# What a Lysine-Rich Face Asks of a Small Helical Binder

Our target is D-aminoacyl-tRNA deacylase from Tubulinosematidae, an enzyme that strips wrongly attached D-amino acids from tRNA. The chain shown may be only one domain of it.

Target sequence: MKLTIQKVKFAEVKRNEELISKSKMGYLILVCFKRNEDIDLTKVCIKVLNLKLFENWKKNIKEVDGDIMILSQFTLYGKIKGTKPSFHESEEYEIAKNKFYELINIFKNIYSKEKVFSGVFGEYLEINTCLTGPCTINLEFN

The site combines helical residues, T42, K43, I46, K47, N50, K62 and K108 to Y111, with loop residues D40, K52, S112 and K113. So we have greasy spots at I46 and I110, an aromatic ring at Y111, and many positive charges around them.

The binder is a minibinder of 84 residues.

Starting binder sequence: GPDIEGLTAEELAEAIMEIAEELKERMGFSFDPEKMENVEELKEQGATEELRAMLALVRTVRRYDEEFEREDEEAEERERRRRQ

This is the structural model for those sequences.
């Protein structure tokens, strides 16, 4: 399982030019699940919530009352061969969809229903955001 | 485990709220016992299955929080030794 975490001023997610979801200051998280893995998603959530990426690496997102936008991104397991990508390691569509919404529900239950937002799994989305810092953290769970 | 299967709905609710209060104090943020509004309702309904699931969740959150605290302490200790 891979996550790319970016600090953002806001995140806006659109589908067909219609606003789907909007979050305020906090994280934009891109997530991809790997085939044939059994990852403890509760542990992933608690690790992310405890990362000290605010106020000179002293405070976590809970301490700054930040929002979390979670989007699926199967290309995180992309490998380039020549000039072409392959995504063979990425989890099967229906299994990945179920894991994605399970992860979102875990974040909502442990952190906040009002501060956790998502896109629509498997859809083409337009994301408007403002990166702050910038701060980009890549995590991998096995 | 066997230690939660024999508990009453009242005992389960008390255990949940105790851990939730501990997490609130240690983490410095709102795992607020009052925001767990459903615990009181589930206790009154005698909904022991739901209360066991909630207790398992808060115990899991506490366990992982403690694990990450230990990892942070170990990392700080290694950094201190490198500076000496």
């Amino acid at each position: 399982m891979k996550l790319t975490i970016q600090k953002v001023k806001f995140a806006e997610v659109k589908r067909n030019e219609e606003l789907i979801s909007k979050s305020k200051m906090g994280y934009l998280i891109l997530v991809c699940f790997k085939r044939n893995e059994d990852i403890d998603l509760t542990k992933v959530c608690i690790k992310v919530l405890n990362l000290k990426l605010f106020e000179n690496w002293k405070k976590n997102i809970k301490e700054v009352d930040g929002d979390i936008m979670i989007l699926s991104q199967f290309t995180l397991y992309g490998k380039i061969k020549g000039t072409k990508p392959s995504f063979h390691e990425s989890e099967e569509y229906e299994i990945a969809k179920n894991k994605f919404y399970e992860l979102i529900n875990i974040f909502k239950n442990i952190y906040s229903k009002e501060k956790v937002f998502s896109g629509v799994f498997g859809e083409y989305l337009e994301i408007n955001t403002c990166l702050t810092g910038p701060c980009t953290i890549n995590l991998e769970f096995n | 485990g066997p230690d939660i299967e024999g508990l009453t709905a009242e005992e389960l609710a008390e255990a949940i709220m105790e851990i939730a209060e501990e997490l609130k104090e240690r983490m410095g943020f709102s795992f607020d016992p009052e925001k767990m509004e459903n615990v009181e309702e589930l206790k009154e309904q005698g909904a022991t299955e739901e209360l066991r699931a909630m207790l398992a969740l808060v115990r899991t959150v506490r366990r992982y929080d403690e694990e990450f605290e230990r990892e942070d302490e170990e990392a700080e200790e290694r950094e201190r030794r490198r500076r000496q």

In the starting model, a loop places the binder's F29 against the target's K62. The third helix does most of the work: V61 sits against I46 and I110, Y64 reaches D40, E67 pairs with K43, and F68 lies over K43, I46 and K47.

A word of caution: the structures are computed models, and every verdict on binding comes from a computed judgment of the interface, not from an experiment. Each variant is compared with the parent sequence, meaning the best design so far.

## Variant 1: F31L, Y64F and E67D

We begin with one loop substitution, F31L, and two on helix 3, Y64F and E67D. Together they are predicted to be harmful, so the parent sequence stays. In the parent, F31 only grazes the target's I110, while Y64 hydrogen-bonds to D40 and E67 forms a salt bridge with K43. The variant gives no trustworthy pose. Phenylalanine has no hydroxyl to offer D40, which may contribute, but three changes at once cannot be separated.

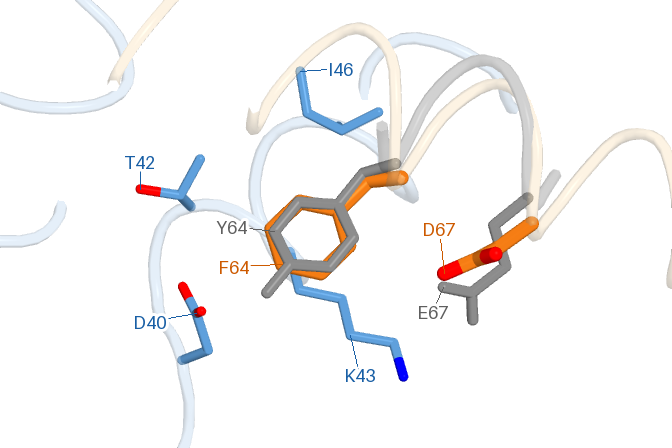
Close-up of Y64F and E67D near target residues D40, T42, K43 and I46, with the old side chains in gray, the new ones in orange and the target in blue. Here and below, any dashes link polar atoms that lie close in one sampled model; only those that persist from model to model count as bonds in the text.

## Variant 2: Y64V

Now a single substitution on helix 3, Y64V. It is predicted to be harmful, and we keep the parent sequence. Y64 hydrogen-bonds to the target's D40 and also lies against T42, K43 and I46. With valine, the model no longer settles on a reliable pose. Valine is smaller and has no hydroxyl, so it probably cannot replace either role. Here the loss belongs to position 64 alone.

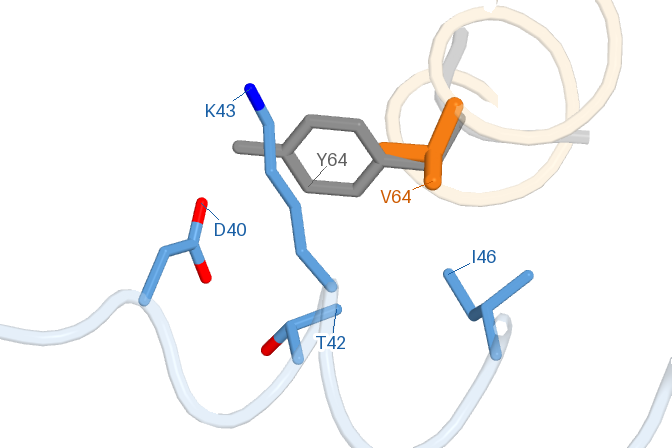
Close-up of Y64V with target residues D40, T42, K43 and I46.

## Variant 3: F29I, F31A and E71D

This variant changes two loop residues, F29I and F31A, and one on helix 3, E71D. The set is predicted to be harmless, neither gaining nor losing, and is not carried forward. I29 still rests on the target's K62, as F29 did. A31 gives up a light touch on I110, and position 71 has no steady contact either way. Plausibly, little changes because little contact was at stake.

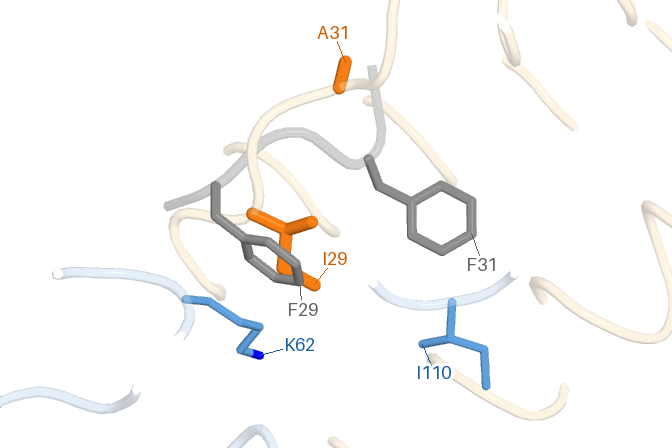
Close-up of F29I and F31A with target residues K62 and I110.

## Variant 4: L57Q and E67Y

Both substitutions, L57Q and E67Y, fall on helix 3. The pair is predicted to be harmful, and the parent sequence is retained. L57 only brushes the target's I110, whereas E67 forms a salt bridge with K43. No dependable pose emerges for the variant. Tyrosine lacks glutamate's negative charge, so losing the pairing with K43 may matter, though L57Q could share the blame.

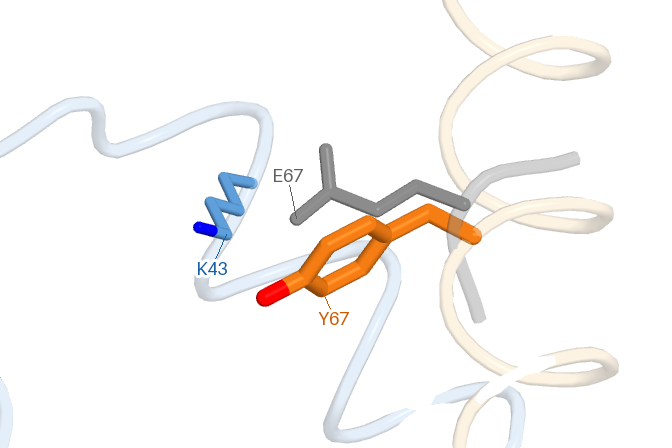
Close-up of E67Y with target residue K43.

## Variant 5: L57I, Y64N and D65Q

Helix 3 again, with L57I, Y64N and D65Q. This combination is predicted to be very harmful, so nothing is carried forward. L57 and D65 make only light contacts, to the target's I110 and to I46 and N50 respectively. Y64 has the larger role, at D40, T42, K43 and I46. The variant has no credible pose. Asparagine is polar but much smaller than tyrosine, so it likely covers less of this patch; the other two changes remain possible contributors.

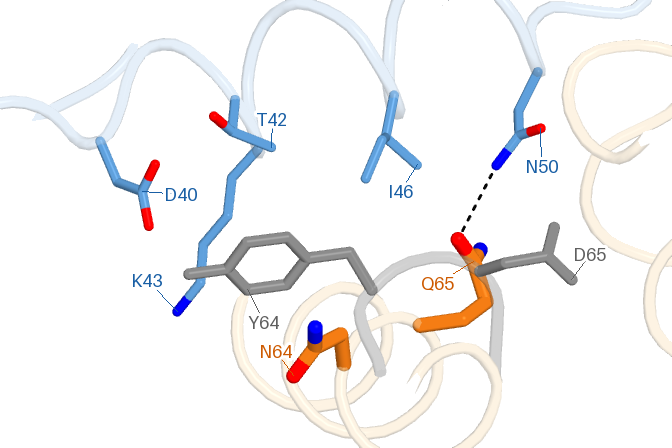
Close-up of Y64N and D65Q with target residues D40, T42, K43, I46 and N50.

## Variant 6: S30P and K35F

Next come S30P in the loop and K35F on helix 2. The pair is predicted to be helpful, and it becomes part of the parent sequence. Neither S30 nor K35 has a steady target contact. Afterward, P30 rests on the target's Y111 and F35 on N109. Nearby, the binder's F31 and D32 gain backbone-to-backbone hydrogen bonds with I110 and N109. The added nonpolar surface may help, but we cannot say which substitution deserves the credit.

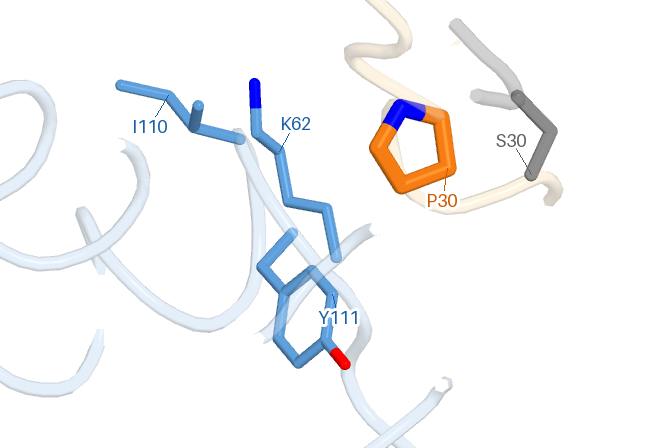
Close-up of S30P with target residues K62, I110 and Y111.

## Variant 7: F31Y

One loop substitution, F31Y, adds a single hydroxyl. It is predicted to be harmful, and the parent sequence keeps F31. That phenylalanine sits on the target's I110 and bonds to it through the backbone. Y31 moves to K62 and Y111 instead, while the binder's F29 loses I46 and L49, and D32 loses its backbone bond to N109. Perhaps the extra polar group is poorly suited to the greasy spot at I110.

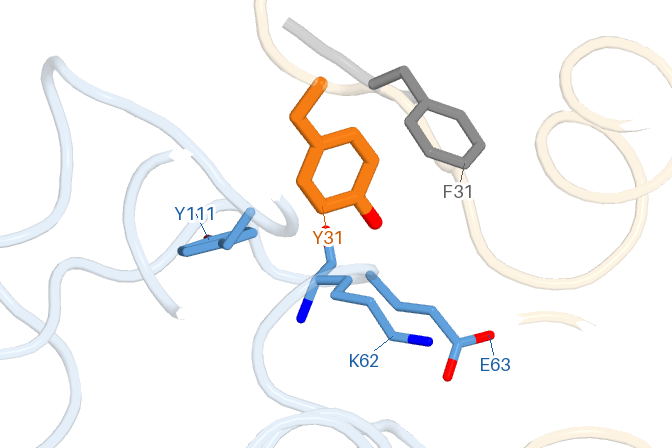
Close-up of F31Y near target residues K62, E63 and Y111, with the old binder laid onto the new pose.

## Variant 8: F29I

We return to loop position 29, this time with F29I alone. The substitution is predicted to be helpful, and I29 enters the parent sequence. F29 lies against the target's I46, L49, K62 and I110; I29 touches I46, K62 and I110 only lightly. Isoleucine stays hydrophobic with less bulk, but the contacts thin out, so they do not explain the gain.

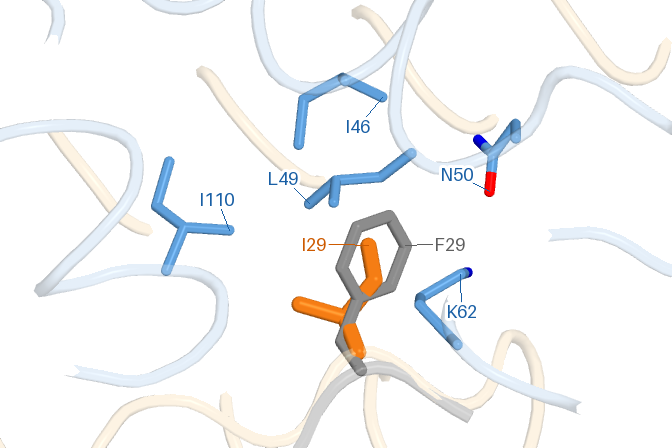
Close-up of F29I with target residues I46, L49, N50, K62 and I110.

## Variant 9: M27H

At the end of helix 1, we try M27H. It is predicted to be helpful, and H27 is carried forward. Before and after, the backbone of residue 27 hydrogen-bonds to the target's K62. The substitution trades a greasy side chain for a polar ring, yet the listed contact is identical, so the reason stays open.

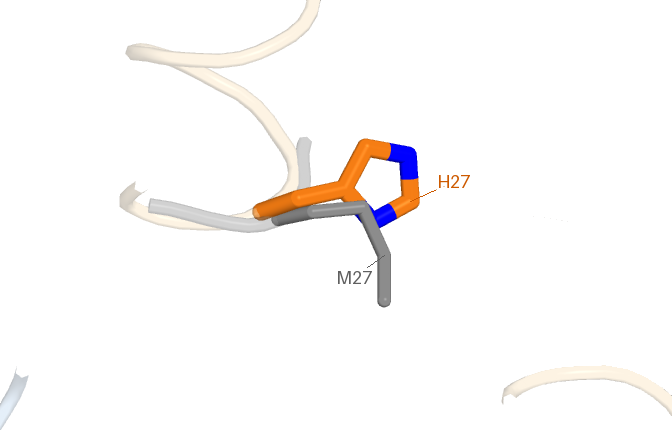
Close-up of M27H, where no target residue is close enough to be drawn.

## Variant 10: F31M, D32T and F68L

Two loop substitutions, F31M and D32T, join F68L on helix 3. The set is predicted to be very harmful, and the parent sequence is unchanged. M31 loses I110 and just grazes the target's N109. T32 keeps only faint contacts, where D32 had bonded to N109 and to the backbone of K113. L68 trades K43 for N50, and the binder's F35 leaves N109. Threonine has no negative charge to place near the target's lysines, a possible factor among three.

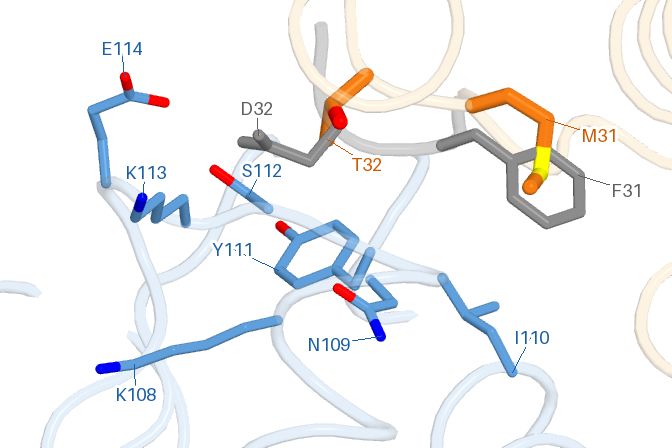
Close-up of F31M and D32T with target residues K108, N109, I110, Y111, S112, K113 and E114.

## Variant 11: F68W

Helix 3 now takes a larger aromatic, F68W. This is predicted to be harmful, so F68 remains. F68 covers the target's K43, I46 and K47, but W68 keeps only K47. The binder's E67 also loses its salt bridge with K43. Tryptophan's bulk may simply fit this patch poorly.

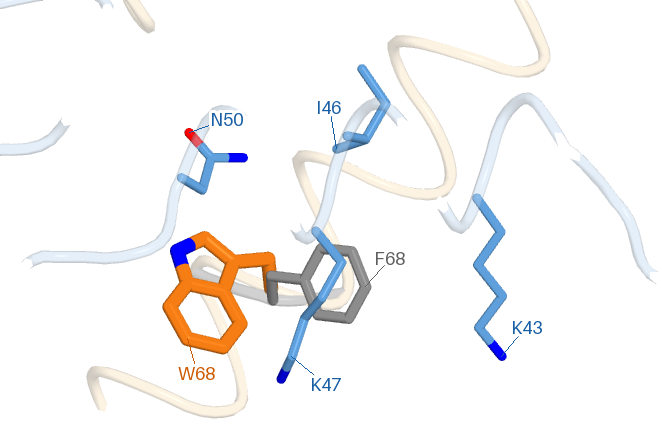
Close-up of F68W with target residues K43, I46, K47 and N50.

## Variant 12: G28E, P30W and F68I

We change two loop positions, G28E and P30W, plus F68I on helix 3. Together they are predicted to be very harmful, and all three are dropped. In the parent, G28 skims the target's K62, P30 rests on Y111, and F68 covers K43, I46 and K47. The variant yields no pose we can rely on. Tryptophan is far bulkier than proline and may crowd the loop, but the culprit cannot be isolated.

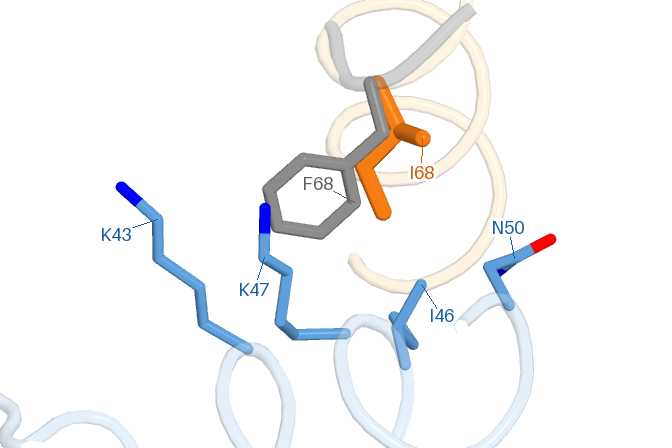
Close-up of F68I with target residues K43, I46, K47 and N50.

## Variant 13: F31W and Y64P

Here F31W in the loop meets Y64P on helix 3. The pair is predicted to be very harmful, and the parent sequence stands. At stake are F31's contacts with the target's I110 and Y64's with D40, T42, K43 and I46. Again the pose cannot be trusted. Proline tends to disrupt helices and has no hydroxyl for D40, a likely problem, although F31W may add its own.

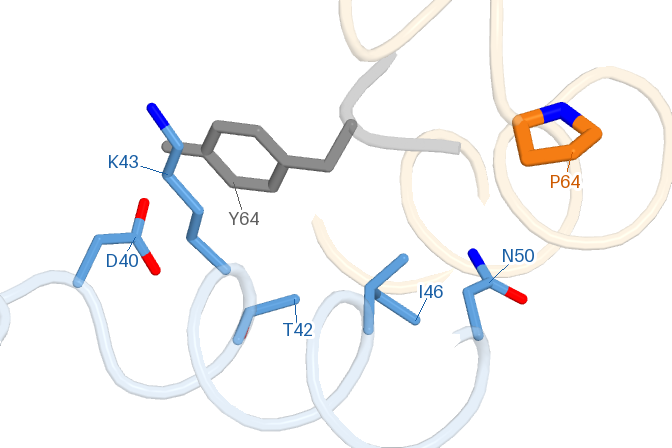
Close-up of Y64P laid onto the earlier design's pose, with target residues D40, T42, K43, I46 and N50.

## Variant 14: V61T

On helix 3, V61T replaces a methyl group with a hydroxyl. It is predicted to be harmless, with no real change, and V61 stays in the parent sequence. V61 lies against the target's I46 and I110; T61 keeps I46 but loses I110. The two side chains are nearly the same size, which may be why the swap is tolerated.

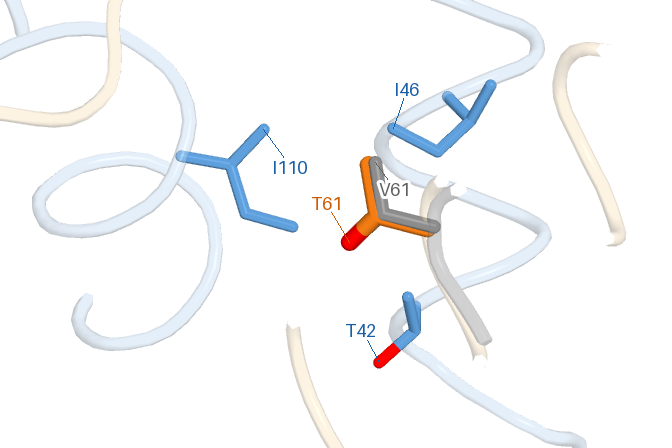
Close-up of V61T with target residues T42, I46 and I110.

## Variant 15: E34D

Helix 2 offers a conservative substitution, E34D. The prediction is harmless, about level with the parent sequence, which keeps E34. Both residues form a salt bridge with the target's K113, though the shorter aspartate no longer lies against it as well. Keeping the negative charge probably keeps most of the interaction.

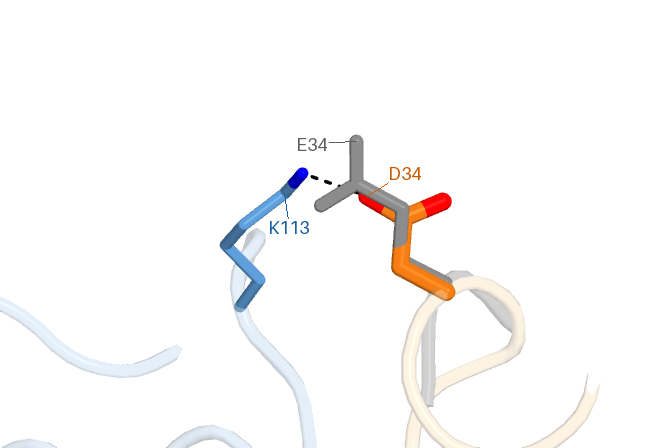
Close-up of E34D with target residue K113.

## Variant 16: H27E

Back on helix 1, H27E introduces a negative charge. It is predicted to be harmful, and H27 remains. The backbone of residue 27 still hydrogen-bonds to the target's K62. One might expect an acid to suit a lysine, but no side-chain pairing appears, and the contacts leave the loss unexplained.

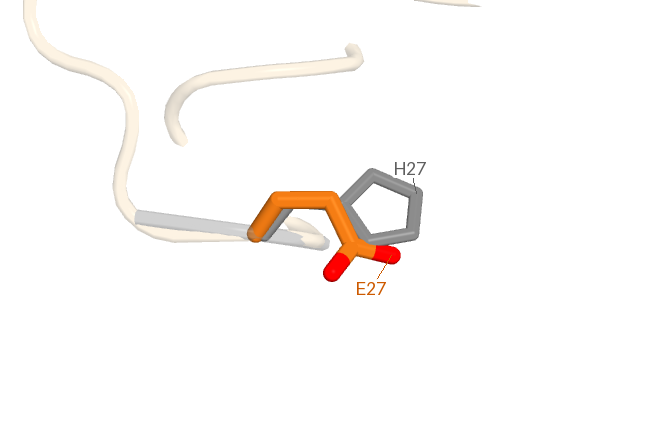
Close-up of H27E, where no target residue is close enough to be drawn.

## Variant 17: F31M

This time F31M stands alone in the loop. It is predicted to be very harmful, and the parent sequence holds on to F31. Curiously, M31 keeps both listed interactions with the target's I110, the backbone hydrogen bond and the side-chain contact. Methionine is flexible and not aromatic, but the contacts themselves do not account for so large a loss.

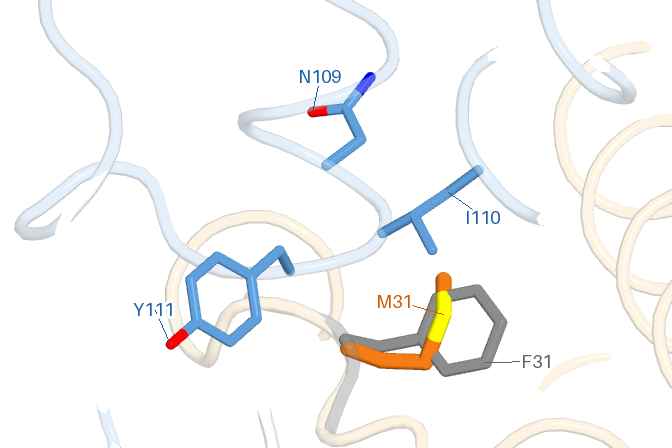
Close-up of F31M with target residues N109, I110 and Y111.

## Variant 18: E34S, D65Q and F68L

We combine E34S on helix 2 with D65Q and F68L on helix 3. The trio is predicted to be helpful and passes into the parent sequence. S34 swaps a salt bridge with the target's K113 for a hydrogen bond, and Q65 keeps the bond to N50. L68 holds I46 and K47, leaves K43 and gains N50. The binder's I29 settles on K62, while E67 loses its salt bridge with K43. Leucine may suit the greasy I46, but the gain belongs to the trio.

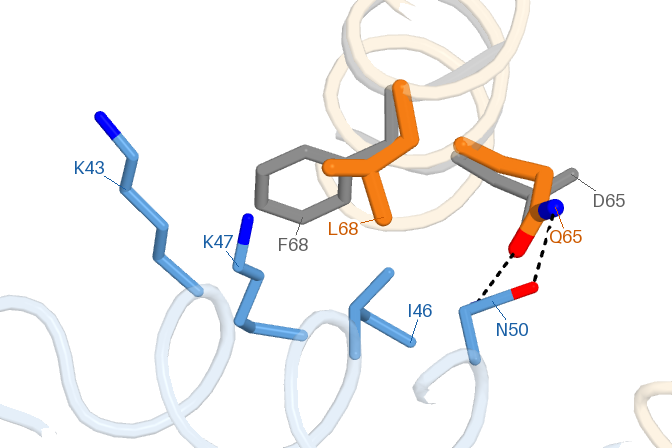
Close-up of D65Q and F68L with target residues K43, I46, K47 and N50.

## Variant 19: S34D and V61T

Finally, S34D on helix 2 is paired with V61T on helix 3. Together they are predicted to be harmless, roughly even with the parent sequence, and are not adopted. D34 forms a salt bridge with the target's K113 in place of serine's hydrogen bond, and T61 stays against I46 and I110. Both positions retain their main partners, which plausibly explains the small effect.

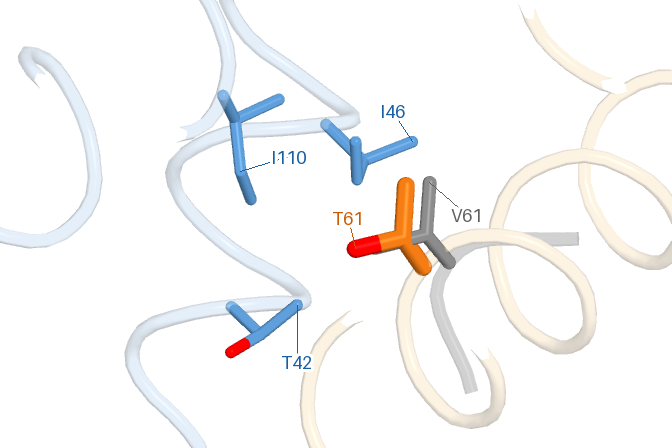
Close-up of V61T with target residues T42, I46 and I110.

## The final design

The best design overall is the parent sequence left by variant 18. It carries M27H, F29I, S30P, E34S, K35F, D65Q and F68L, which together are predicted to be very helpful relative to the start.

Final binder sequence: GPDIEGLTAEELAEAIMEIAEELKERHGIPFDPSFMENVEELKEQGATEELRAMLALVRTVRRYQEELEREDEEAEERERRRRQ

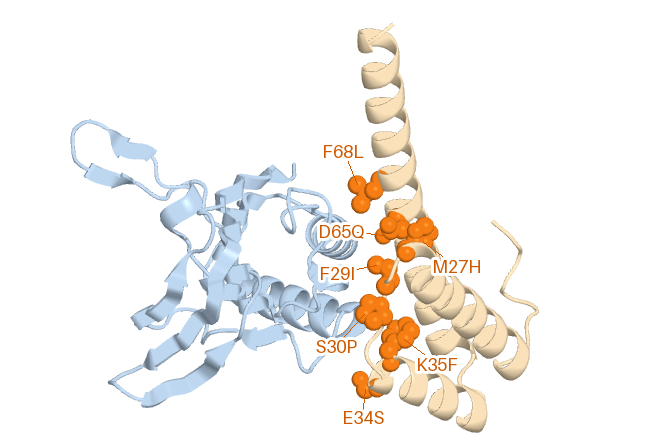
The whole final complex, with the target in pale blue, the binder in pale orange, and side chains that differ from the start as orange spheres.

## What this target wants from a binder

The predictions favor two anchors. On helix 3, position 64 wants tyrosine, which hydrogen-bonds to the target's D40 and covers T42, K43 and I46. Valine alone is harmful there, and phenylalanine, asparagine and proline all appear in harmful combinations. In the loop, position 31 wants phenylalanine against I110. Once P30 and F35 are in place, tyrosine and methionine are each harmful alone. Alanine was tolerated only in the earlier loop, where F31 barely met the target.

Around F31, the predictions favor P30 near Y111 together with F35, though their effects were never separated. Isoleucine at 29 is helpful alone in that setting. D32 bonds to N109 and K113 and looks worth keeping, but its only replacement came in a mixed set. Histidine at 27 is favored over methionine and glutamate, for reasons the contacts do not show.

Elsewhere, the need is for a type of side chain more than one residue. Position 61 accepts valine or threonine beside I46. Position 34 can meet K113 with an acid or with serine, and position 65 can reach N50 as aspartate or glutamine. At 68, leucine belongs to the favored trio, while tryptophan alone is harmful. The salt bridge from E67 to K43 seems dispensable, since the final design lacks it.

So place a compact greasy surface on I46 and I110, and keep the tyrosine that reaches D40. Avoid extra bulk at 68 and changes to F31, and do not assume that another negative charge will help just because lysines are nearby.